# Editing a nanobody against a TetR family regulator

Target, a protein containing a Firmicutes-type TetR transcriptional regulator C-terminal domain: MQNQSFVKNQSVENKLYEILKSLNDYFYENELGNFINRYFILPPEQFKEQLVQLCVESDKEIEKVLLKILSPEADKFISIDLIVASFFCHLDGMFLYMANYSREHYEKRLEEIWQVFWRGIQK

Starting nanobody: QVQLQESGGGLVQAGGSLRLSCAVSGISIEYNYLYWYRQAPGKQRELVAIILRYDVKYYADSAKGRFTISRDNTKNTVYLQMDNLKPEDTAVYYCNAKRNYDDYWGQGTQVTVSS

Predicted complex (target, then binder):
Amino acid sequence: MQNQSFVKNQSVENKLYEILKSLNDYFYENELGNFINRYFILPPEQFKEQLVQLCVESDKEIEKVLLKILSPEADKFISIDLIVASFFCHLDGMFLYMANYSREHYEKRLEEIWQVFWRGIQK
Amino acid sequence: QVQLQESGGGLVQAGGSLRLSCAVSGISIEYNYLYWYRQAPGKQRELVAIILRYDVKYYADSAKGRFTISRDNTKNTVYLQMDNLKPEDTAVYYCNAKRNYDDYWGQGTQVTVSS
Repeated sequence: MQNQSFVKNQSVENKLYEILKSLNDYFYENELGNFINRYFILPPEQFKEQLVQLCVESDKEIEKVLLKILSPEADKFISIDLIVASFFCHLDGMFLYMANYSREHYEKRLEEIWQVFWRGIQK
Repeated sequence: QVQLQESGGGLVQAGGSLRLSCAVSGISIEYNYLYWYRQAPGKQRELVAIILRYDVKYYADSAKGRFTISRDNTKNTVYLQMDNLKPEDTAVYYCNAKRNYDDYWGQGTQVTVSS
């Protein structure tokens, strides 16, 4: 059933790609890269507590979405904990990358990161 | 060495409740995802619930509203509270941990729901 498996993988594949791309595009379009990089490296003390809380709540929501997409087919992928860890590392790396590069280089790197991520989570 | 041991199964009347426990050794449950699966005779094993970091939880449709997954990090133990049990919930229930590329399974605990 090659076509059925391919269609099903594309459905999960498309959902994950759209989440990654949409989150990165949102931050890029709103020029949030420098703000995010400052939070992860050296947050201003006056905002540190609020920024940490917002990050925790945002991460929870993203993780819930990933879980909902992956859980029905969890046996087809590496463990969800690795997928989540890799997803956030790639997302954070893109935030750093977009702060220093043109949109053209940003989009090229996003596609490169996506290819590694998608291939890497298959069993 | 990672080990999982389920307990708390048994015979219960329809509409009743059971609480399953999964004692885990060899890894911390706080930073790993823990799963409950079940397998009825002659059927494929199916996912029931997952618990993640920050107590984020997933439930299969068959479990939503009736089952609650939880954990006690100090005892390194995961629980599945099963309420309003139905005969179709009869199965062997398995605790599962996935760490990196490894799958760890317990022996399972039998849950039997009579009408």

The target site combines a helical stretch, including Lys60, Glu63, Leu67 and Ser71, with a loop and adjoining helix carrying Ile78, Ser79, Ile80, Asp81 and Leu82. Numbering is sequential along each chain and follows no antibody scheme, and every edited residue belongs to the binder. All structures are predicted, and the binding outcomes are computed from their interfaces rather than measured.

## Round 1: Y33K, K57I, Y58L

Binder Tyr33, in CDR1, hydrogen-bonds to target Glu63 and rests against Ile80 and Asp81. In CDR2, Tyr58 covers target Leu67 and Ser71, while Lys57 has no stable partner. With these edits, the binder is predicted to underperform the starting design, which remains the running best. No reliable pose emerges, so the loss of two aromatic contacts is only a possible cause.

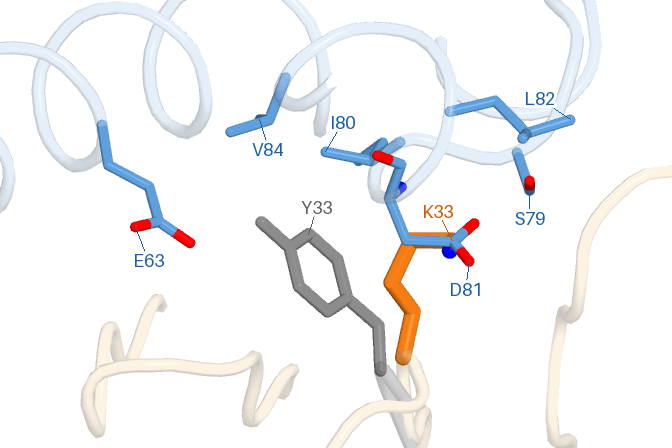
Y33K overlaid on the earlier pose near target Glu63, Ile80 and Asp81, with the old side chain gray, the new one orange and target residues blue. Each close-up shows one of several predicted models, with close polar atoms joined by dashes; some don't hold up in repeat predictions, and the text doesn't count them.

## Round 2: Y33G, L52P, K57R

Binder Tyr33 and Leu52 both touch target Glu63, and the leucine also meets target Leu67. Binder Lys57 is unengaged. Swapping in these residues gives a much stronger predicted binder, which becomes the running best.

Binder Gly33 and Arg53 now form backbone hydrogen bonds with target Asp81, and binder Tyr35 bonds to the backbone of target Ile80. Pro52 lies against target Leu67, which Arg57 only grazes. Smaller residues at 33 and 52 may relieve crowding, offsetting the loss of Arg53's salt bridge to target Glu63.

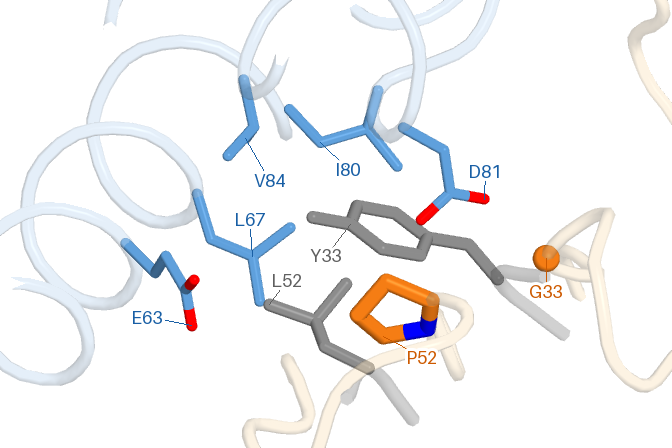
Y33G and L52P beside target Glu63, Leu67, Ile80 and Asp81.

## Round 3: R53N, Y58W, N100G

Binder Arg53 contacts target Asp81, Tyr58 spans target Leu67, Lys68 and Ser71, and Asn100 meets target Leu82. Computed binding is essentially unaltered, and the edits are not kept. Asn53 preserves the backbone bond, Trp58 covers target Leu67 and Ser71, and Gly100 makes only faint contact. Retaining the main interactions probably explains the tie.

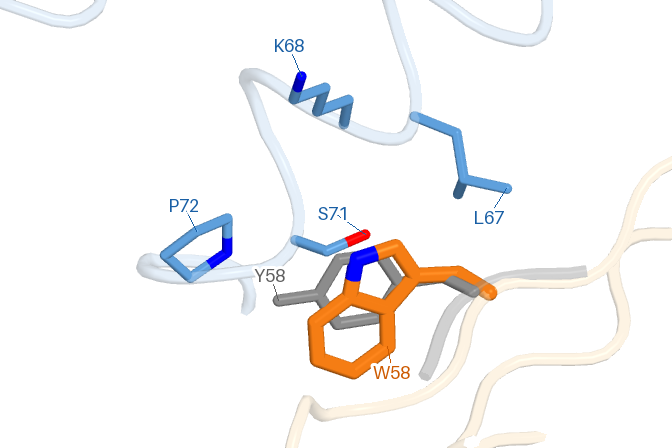
Y58W beside target Leu67, Lys68, Ser71 and Pro72.

## Round 4: R53L, V56K, K98L

Binder Arg53 bonds to target Asp81, and binder Val56 touches target Lys64 and Leu67. In CDR3, Lys98 rests on target Ser79, near the like charge of target Lys123. The variant is predicted to fall far below the running best and is dropped. Its placement is uncertain. Putting a lysine beside target Lys64 may create repulsion, outweighing any relief at binder position 98.

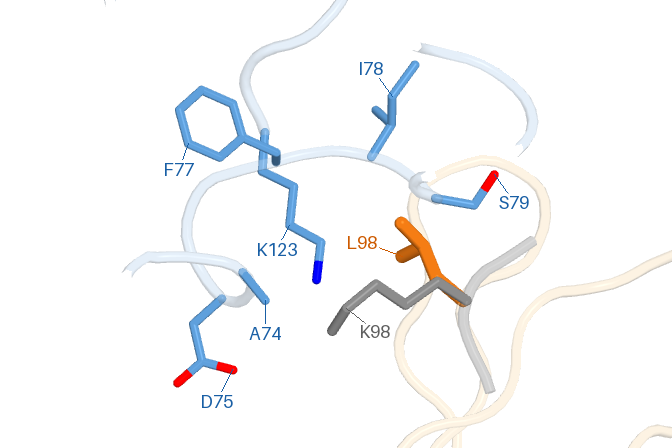
K98L overlaid on the earlier pose near target Asp75, Ser79 and Lys123.

## Round 5: R57K, N100L, Y101W

Binder Arg57 grazes target Leu67, and Asn100 touches target Leu82. Binder Tyr101 meets target Ile78 and bonds to the backbone of target Gly120. After the swaps, the binder is expected to bind much like the running best, which stays. Lys57 remains peripheral and Trp101 has no stable contact. Leu100 reaches target Ile78 and binder Tyr54 bonds to target Asp59, gains that may compensate.

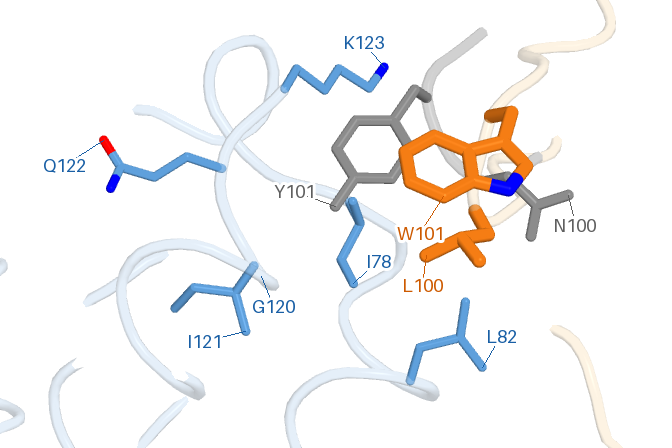
Y101W and N100L near target Ile78, Leu82 and Gly120.

## Round 6: Y31R, N32K, Y35F

Binder Tyr31 and Asn32 skim target Asp81, while Tyr35 touches target Ala74 and bonds to the backbone of target Ile80. Computed binding is far weaker, and the edits are discarded. No dependable pose results. Phenylalanine lacks tyrosine's hydrogen-bonding hydroxyl, a plausible cost, although the two adjacent positive charges could also contribute.

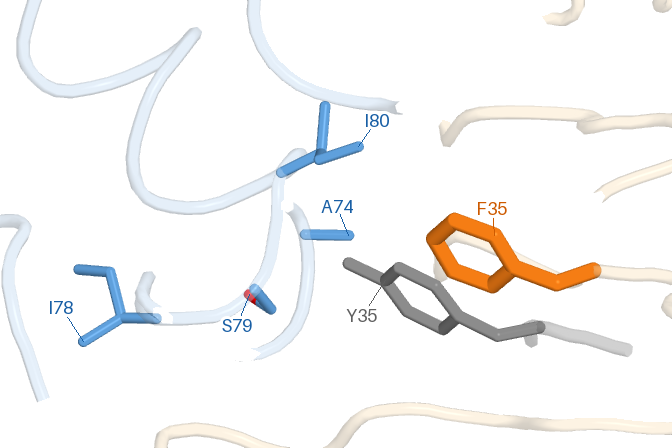
Y35F near target Ala74, Ser79 and Ile80.

## Round 7: Y35T, P52L, Y101I

Binder Tyr35 and Tyr101 bond to the target backbone at Ile80 and Gly120, respectively, and Pro52 touches target Leu67. The modelled variant underperforms the running best and is set aside. Thr35 loses steady contact, Ile101 only brushes target Leu82, and Leu52 meets target Leu67 and Ile80. The pose shifts, restoring the salt bridge to target Glu63 but breaking both backbone bonds to target Asp81, apparently a poor trade here.

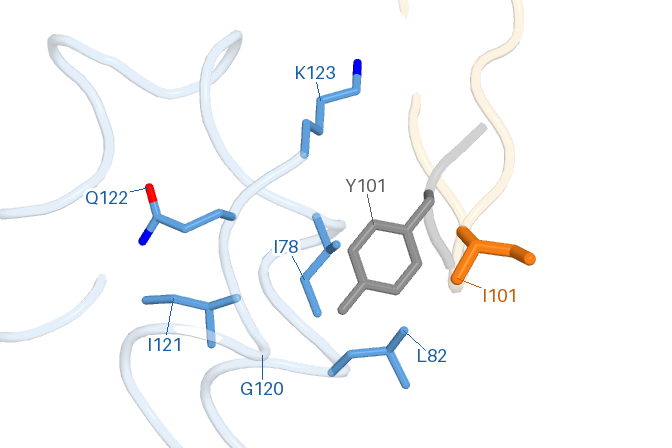
Y101I near target Ile78, Leu82 and Gly120.

## Round 8: P52R, N100W, Y101V

Binder Pro52, Asn100 and Tyr101 sit against target Leu67, Leu82 and Ile78, respectively. The replacements yield a much weaker predicted binder and are not retained. Without a trustworthy pose the cause is unclear, though a long, charged arginine may fit badly beside the target's hydrophobic Leu67.

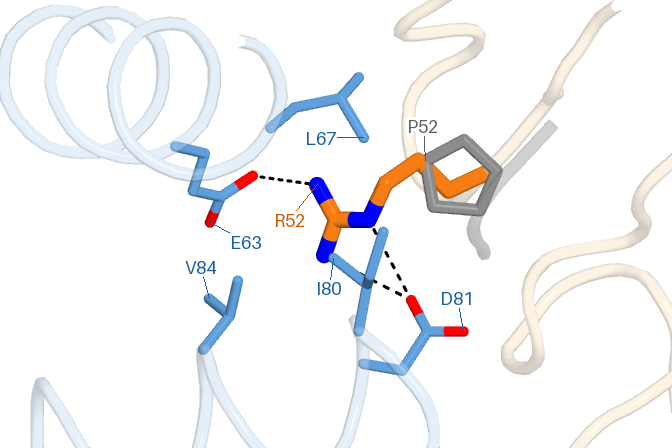
P52R near target Glu63, Leu67 and Ile80.

## Round 9: Y31K, G33V, P52V

Binder Tyr31 grazes target Asp81, Gly33 makes a backbone bond with it, and Pro52 contacts target Leu67. Computed binding is weaker, leaving the running best unchanged. Lys31 stays marginal. Both valines reach target Ile80, but the backbone bonds to target Asp81 disappear, suggesting that the branched side chains hold the loops away.

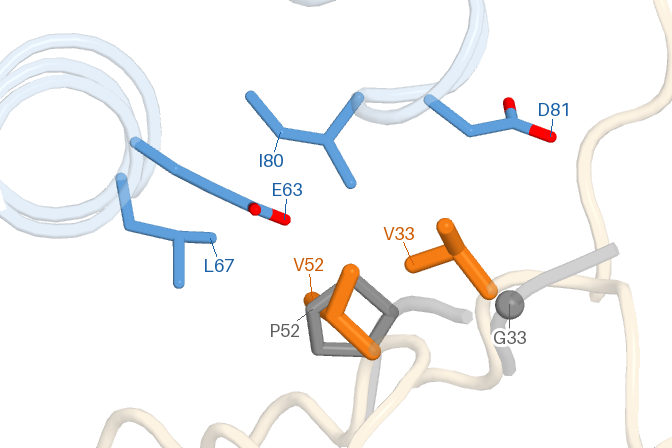
P52V and G33V beside target Leu67, Ile80 and Asp81.

## Round 10: G33Y, P52A, N100G

Binder Gly33 bonds to target Asp81, while Pro52 and Asn100 touch target Leu67 and Leu82, respectively. This variant is predicted to outperform the running best and replaces it.

In a shifted pose, binder Tyr33 regains its hydrogen bond to target Glu63, and Arg53 its salt bridge. Gly100 forms backbone bonds with target Ser79 and Asp81, while binder Tyr35 loses its bond to target Ile80. Ala52 makes little contact but may leave room for the returning tyrosine. No edit is tested alone, so the credit cannot be divided.

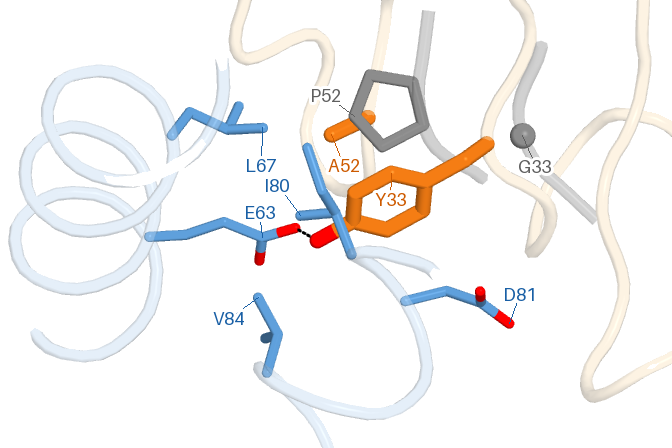
G33Y and P52A beside target Glu63, Leu67, Ile80 and Asp81.

## Round 11: Y33Q, Y58S, K98R

Binder Tyr33 spans target Glu63, Ile80 and Asp81, Tyr58 covers target Lys68, Ser71 and Pro72, and Lys98 meets target Ser79. Once edited, the binder ends up far weaker in the prediction and is dropped. The pose moves, and Arg98 gains a salt bridge to target Asp75. However, Gln33 retains only target Ile80 and Ser58 hardly reaches the surface, so lost aromatic packing probably outweighs the new charge pair.

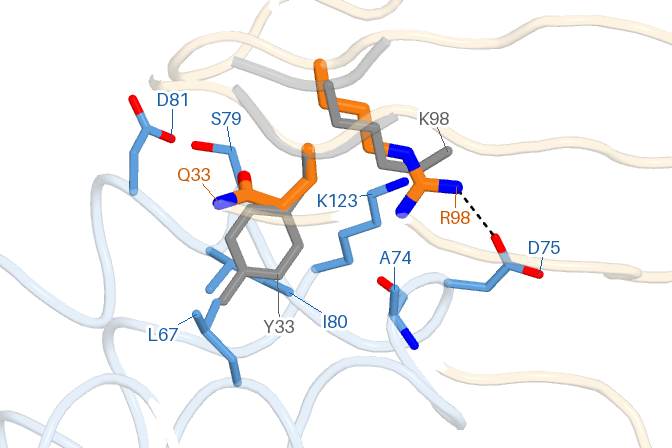
Y33Q and K98R near target Asp75, Ser79 and Ile80, with the old binder overlaid on the new pose.

## Round 12: Y35S, Y58L, G100Y

Binder Tyr35 skims target Ile80, Tyr58 lies over target Lys68, Ser71 and Pro72, and Gly100 bonds to target Ser79 and Asp81. Computed binding is much weaker, so the running best stands. The complex has no well-defined arrangement. Leucine may substitute poorly for a flat ring, and Tyr100 may disturb the close approach of CDR3.

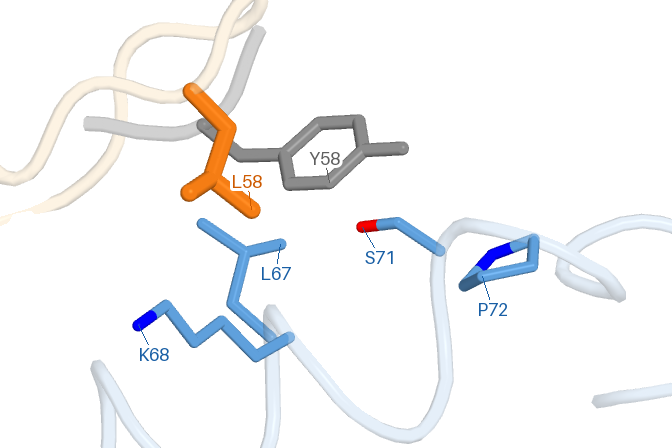
Y58L beside target Leu67, Lys68, Ser71 and Pro72.

## Round 13: Y33P, I50V, R53S

Binder Tyr33 and Arg53 engage target Glu63 through a hydrogen bond and a salt bridge, and Ile50 touches target Leu67. The variant is predicted to trail the running best and is not kept. Pro33 lies along target Ser79 to Asp81, Val50 keeps its contact, and Ser53 bonds to target Glu63 and Asp81. The pose shifts, and losing the salt bridge together with binder Gly100's bonds may exceed these gains.

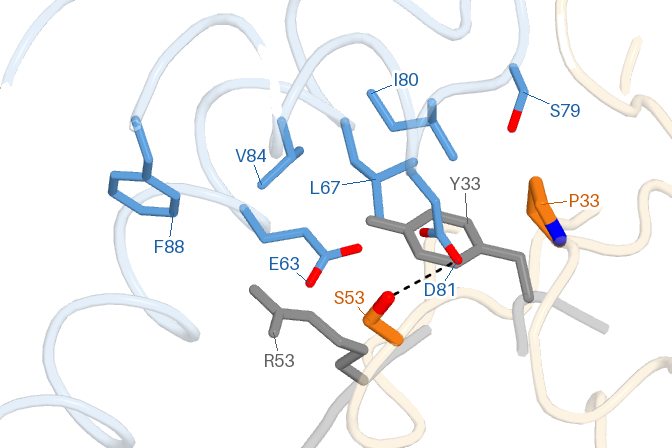
Y33P and R53S near target Glu63, Ser79, Ile80 and Asp81.

## Round 14: Y33S, R53N, Y58W

Binder Tyr33 and Arg53 hold target Glu63, while Tyr58 contacts target Lys68, Ser71 and Pro72. With these swaps, predicted binding roughly matches the running best, which is retained. Ser33 bonds to target Asp81, Asn53 makes a backbone bond with target Glu63, and Trp58 spans target Leu67, Ser71 and Pro72. These contacts appear to offset the loss of the salt bridge and of binder Gly100's bonds.

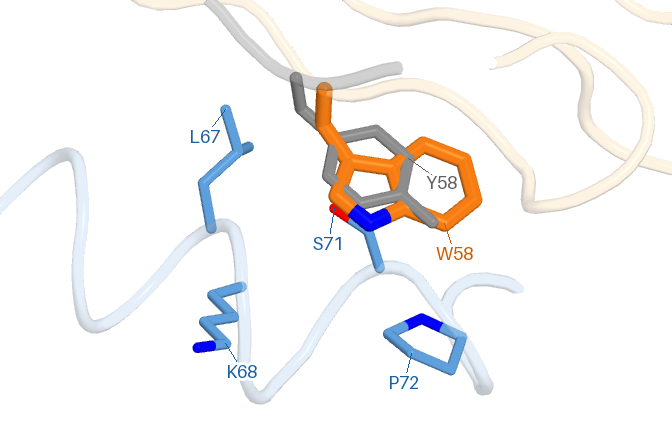
Y58W with target Leu67, Lys68, Ser71 and Pro72.

## Round 15: Y33I, Y58R, R99N

Binder Tyr33 bonds to target Glu63, Tyr58 covers the patch around target Ser71, and Arg99 brushes target Asp81. Computed binding is weaker, and the edits are discarded. In a different pose, Ile33 touches target Ser71 and Ile80, Arg58 bonds to the backbone of target Lys68, and Asn99 grazes target Ser79. The two rings may have helped orient the binder.

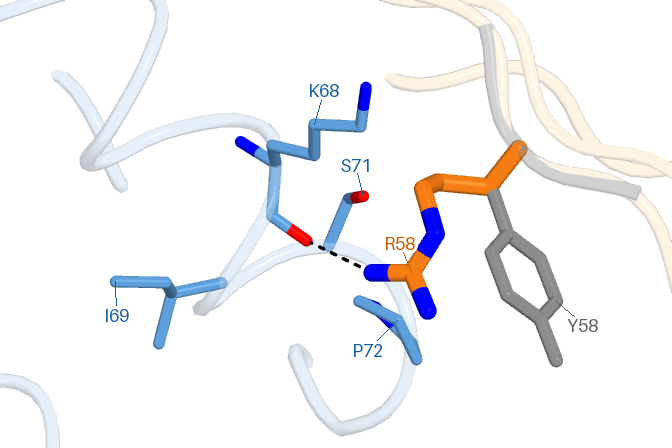
Y58R near target Lys68, Ser71 and Pro72, with the old binder overlaid on the new pose.

## Round 16: Y54L, R99H, G100Y

Binder Tyr54 rests against target Val56, Asp59 and Lys60. Binder Arg99 skims target Asp81, and Gly100 bonds to target Ser79 and Asp81. The modelled binder greatly underperforms the running best and is dropped. No credible pose is found, as with Tyr100 in round 12. That residue is therefore suspect, although other edits accompany it both times.

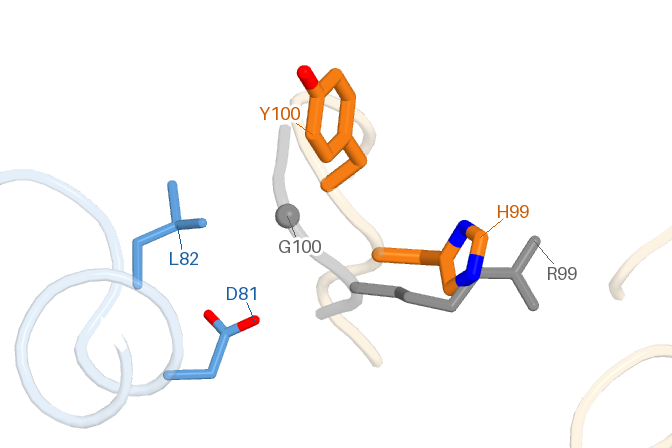
G100Y and R99H overlaid on the earlier pose near target Asp81 and Leu82.

## Round 17: Y31I, Y58W, D103S

Binder Tyr31 and Asp103 have no stable partners, while Tyr58 touches target Lys68, Ser71 and Pro72. Swapping in these residues produces a stronger predicted binder, the new running best.

Trp58 covers target Leu67, Ser71 and Pro72, while Ile31 and Ser103 remain unengaged. Binder Ile50 loses target Leu67, and Gly100 loses its backbone bonds. The broader ring plausibly suits this patch, but Y58W also appears in two ties, and the contacts do not fully explain the gain.

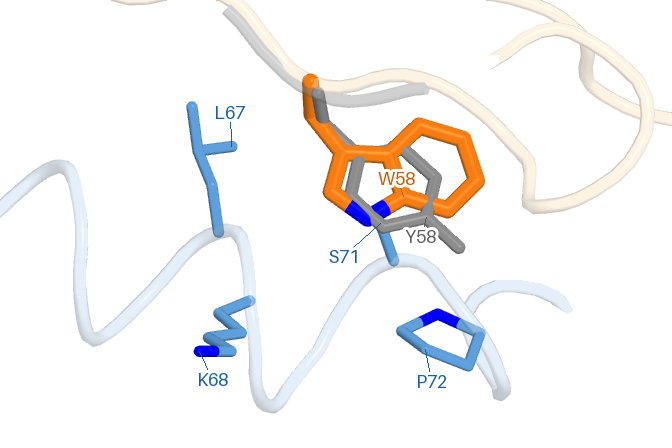
Y58W alongside target Leu67, Lys68, Ser71 and Pro72.

## Round 18: Y33K, Y54S, K98L

Binder Tyr33 contacts target Glu63, Ile80 and Asp81, Tyr54 meets target Val56 and Lys60, and Lys98 touches target Ser79. Computed binding is far weaker, and the running best stays. The variant cannot be placed reliably, perhaps because contacts in all three CDRs are disturbed at once.

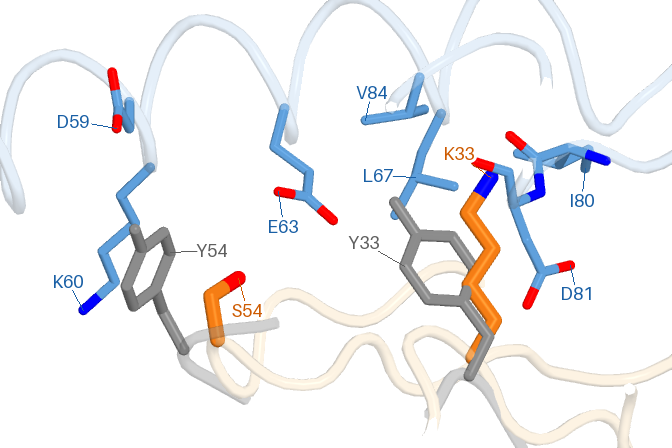
Y33K and Y54S overlaid on the earlier pose near target Lys60, Glu63, Ile80 and Asp81.

## The final design and what the target wants

The overall best comes from round 17. It carries Y31I, L52A, K57R, Y58W, N100G and D103S, has a confidently modelled interface, and is predicted to bind far better than the start.

Final sequence: QVQLQESGGGLVQAGGSLRLSCAVSGISIEINYLYWYRQAPGKQRELVAIIARYDVRWYADSAKGRFTISRDNTKNTVYLQMDNLKPEDTAVYYCNAKRGYDSYWGQGTQVTVSS

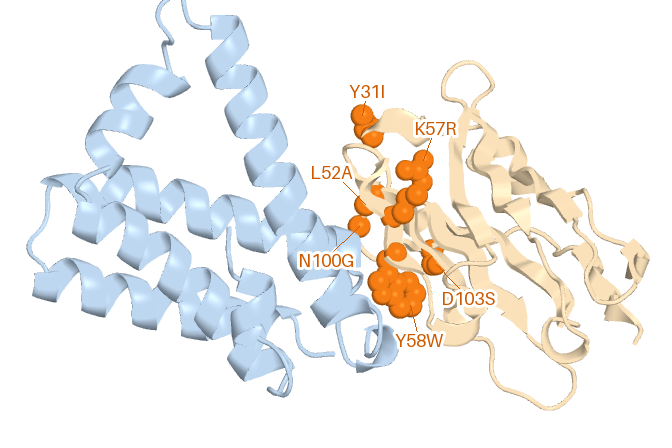
The whole final complex, with the target pale blue, the binder pale orange and side chains that differ from the start as orange spheres.

The predictions favor a binder that engages target Glu63 through a hydrogen bond from Tyr33 and a salt bridge from Arg53, with the tyrosine also covering target Ile80 and Asp81. Glycine or serine at binder position 33 offers an alternative, bonding to target Asp81, and asparagine at 53 is tolerated alongside either. Every improved design has a compact alanine or proline at 52.

Along the helix, the models favor tryptophan or tyrosine at binder position 58 around target Ser71, Tyr54 against target Val56 and Lys60, and a small hydrophobic Val56 on the binder against target Lys60, Glu63 and Lys64. Across the site, binder Tyr35 bonds to target Asp81, Lys98 meets target Ser79, and Tyr101 rests on target Leu82.

The changes to avoid, on these predictions, are removing the binder's ring at 54 or 58, replacing Tyr35 or Lys98, putting lysine or a branched side chain at 33, enlarging 52, and placing an aromatic residue at 100. Each occurs only alongside other edits, so these preferences are inferred from combinations.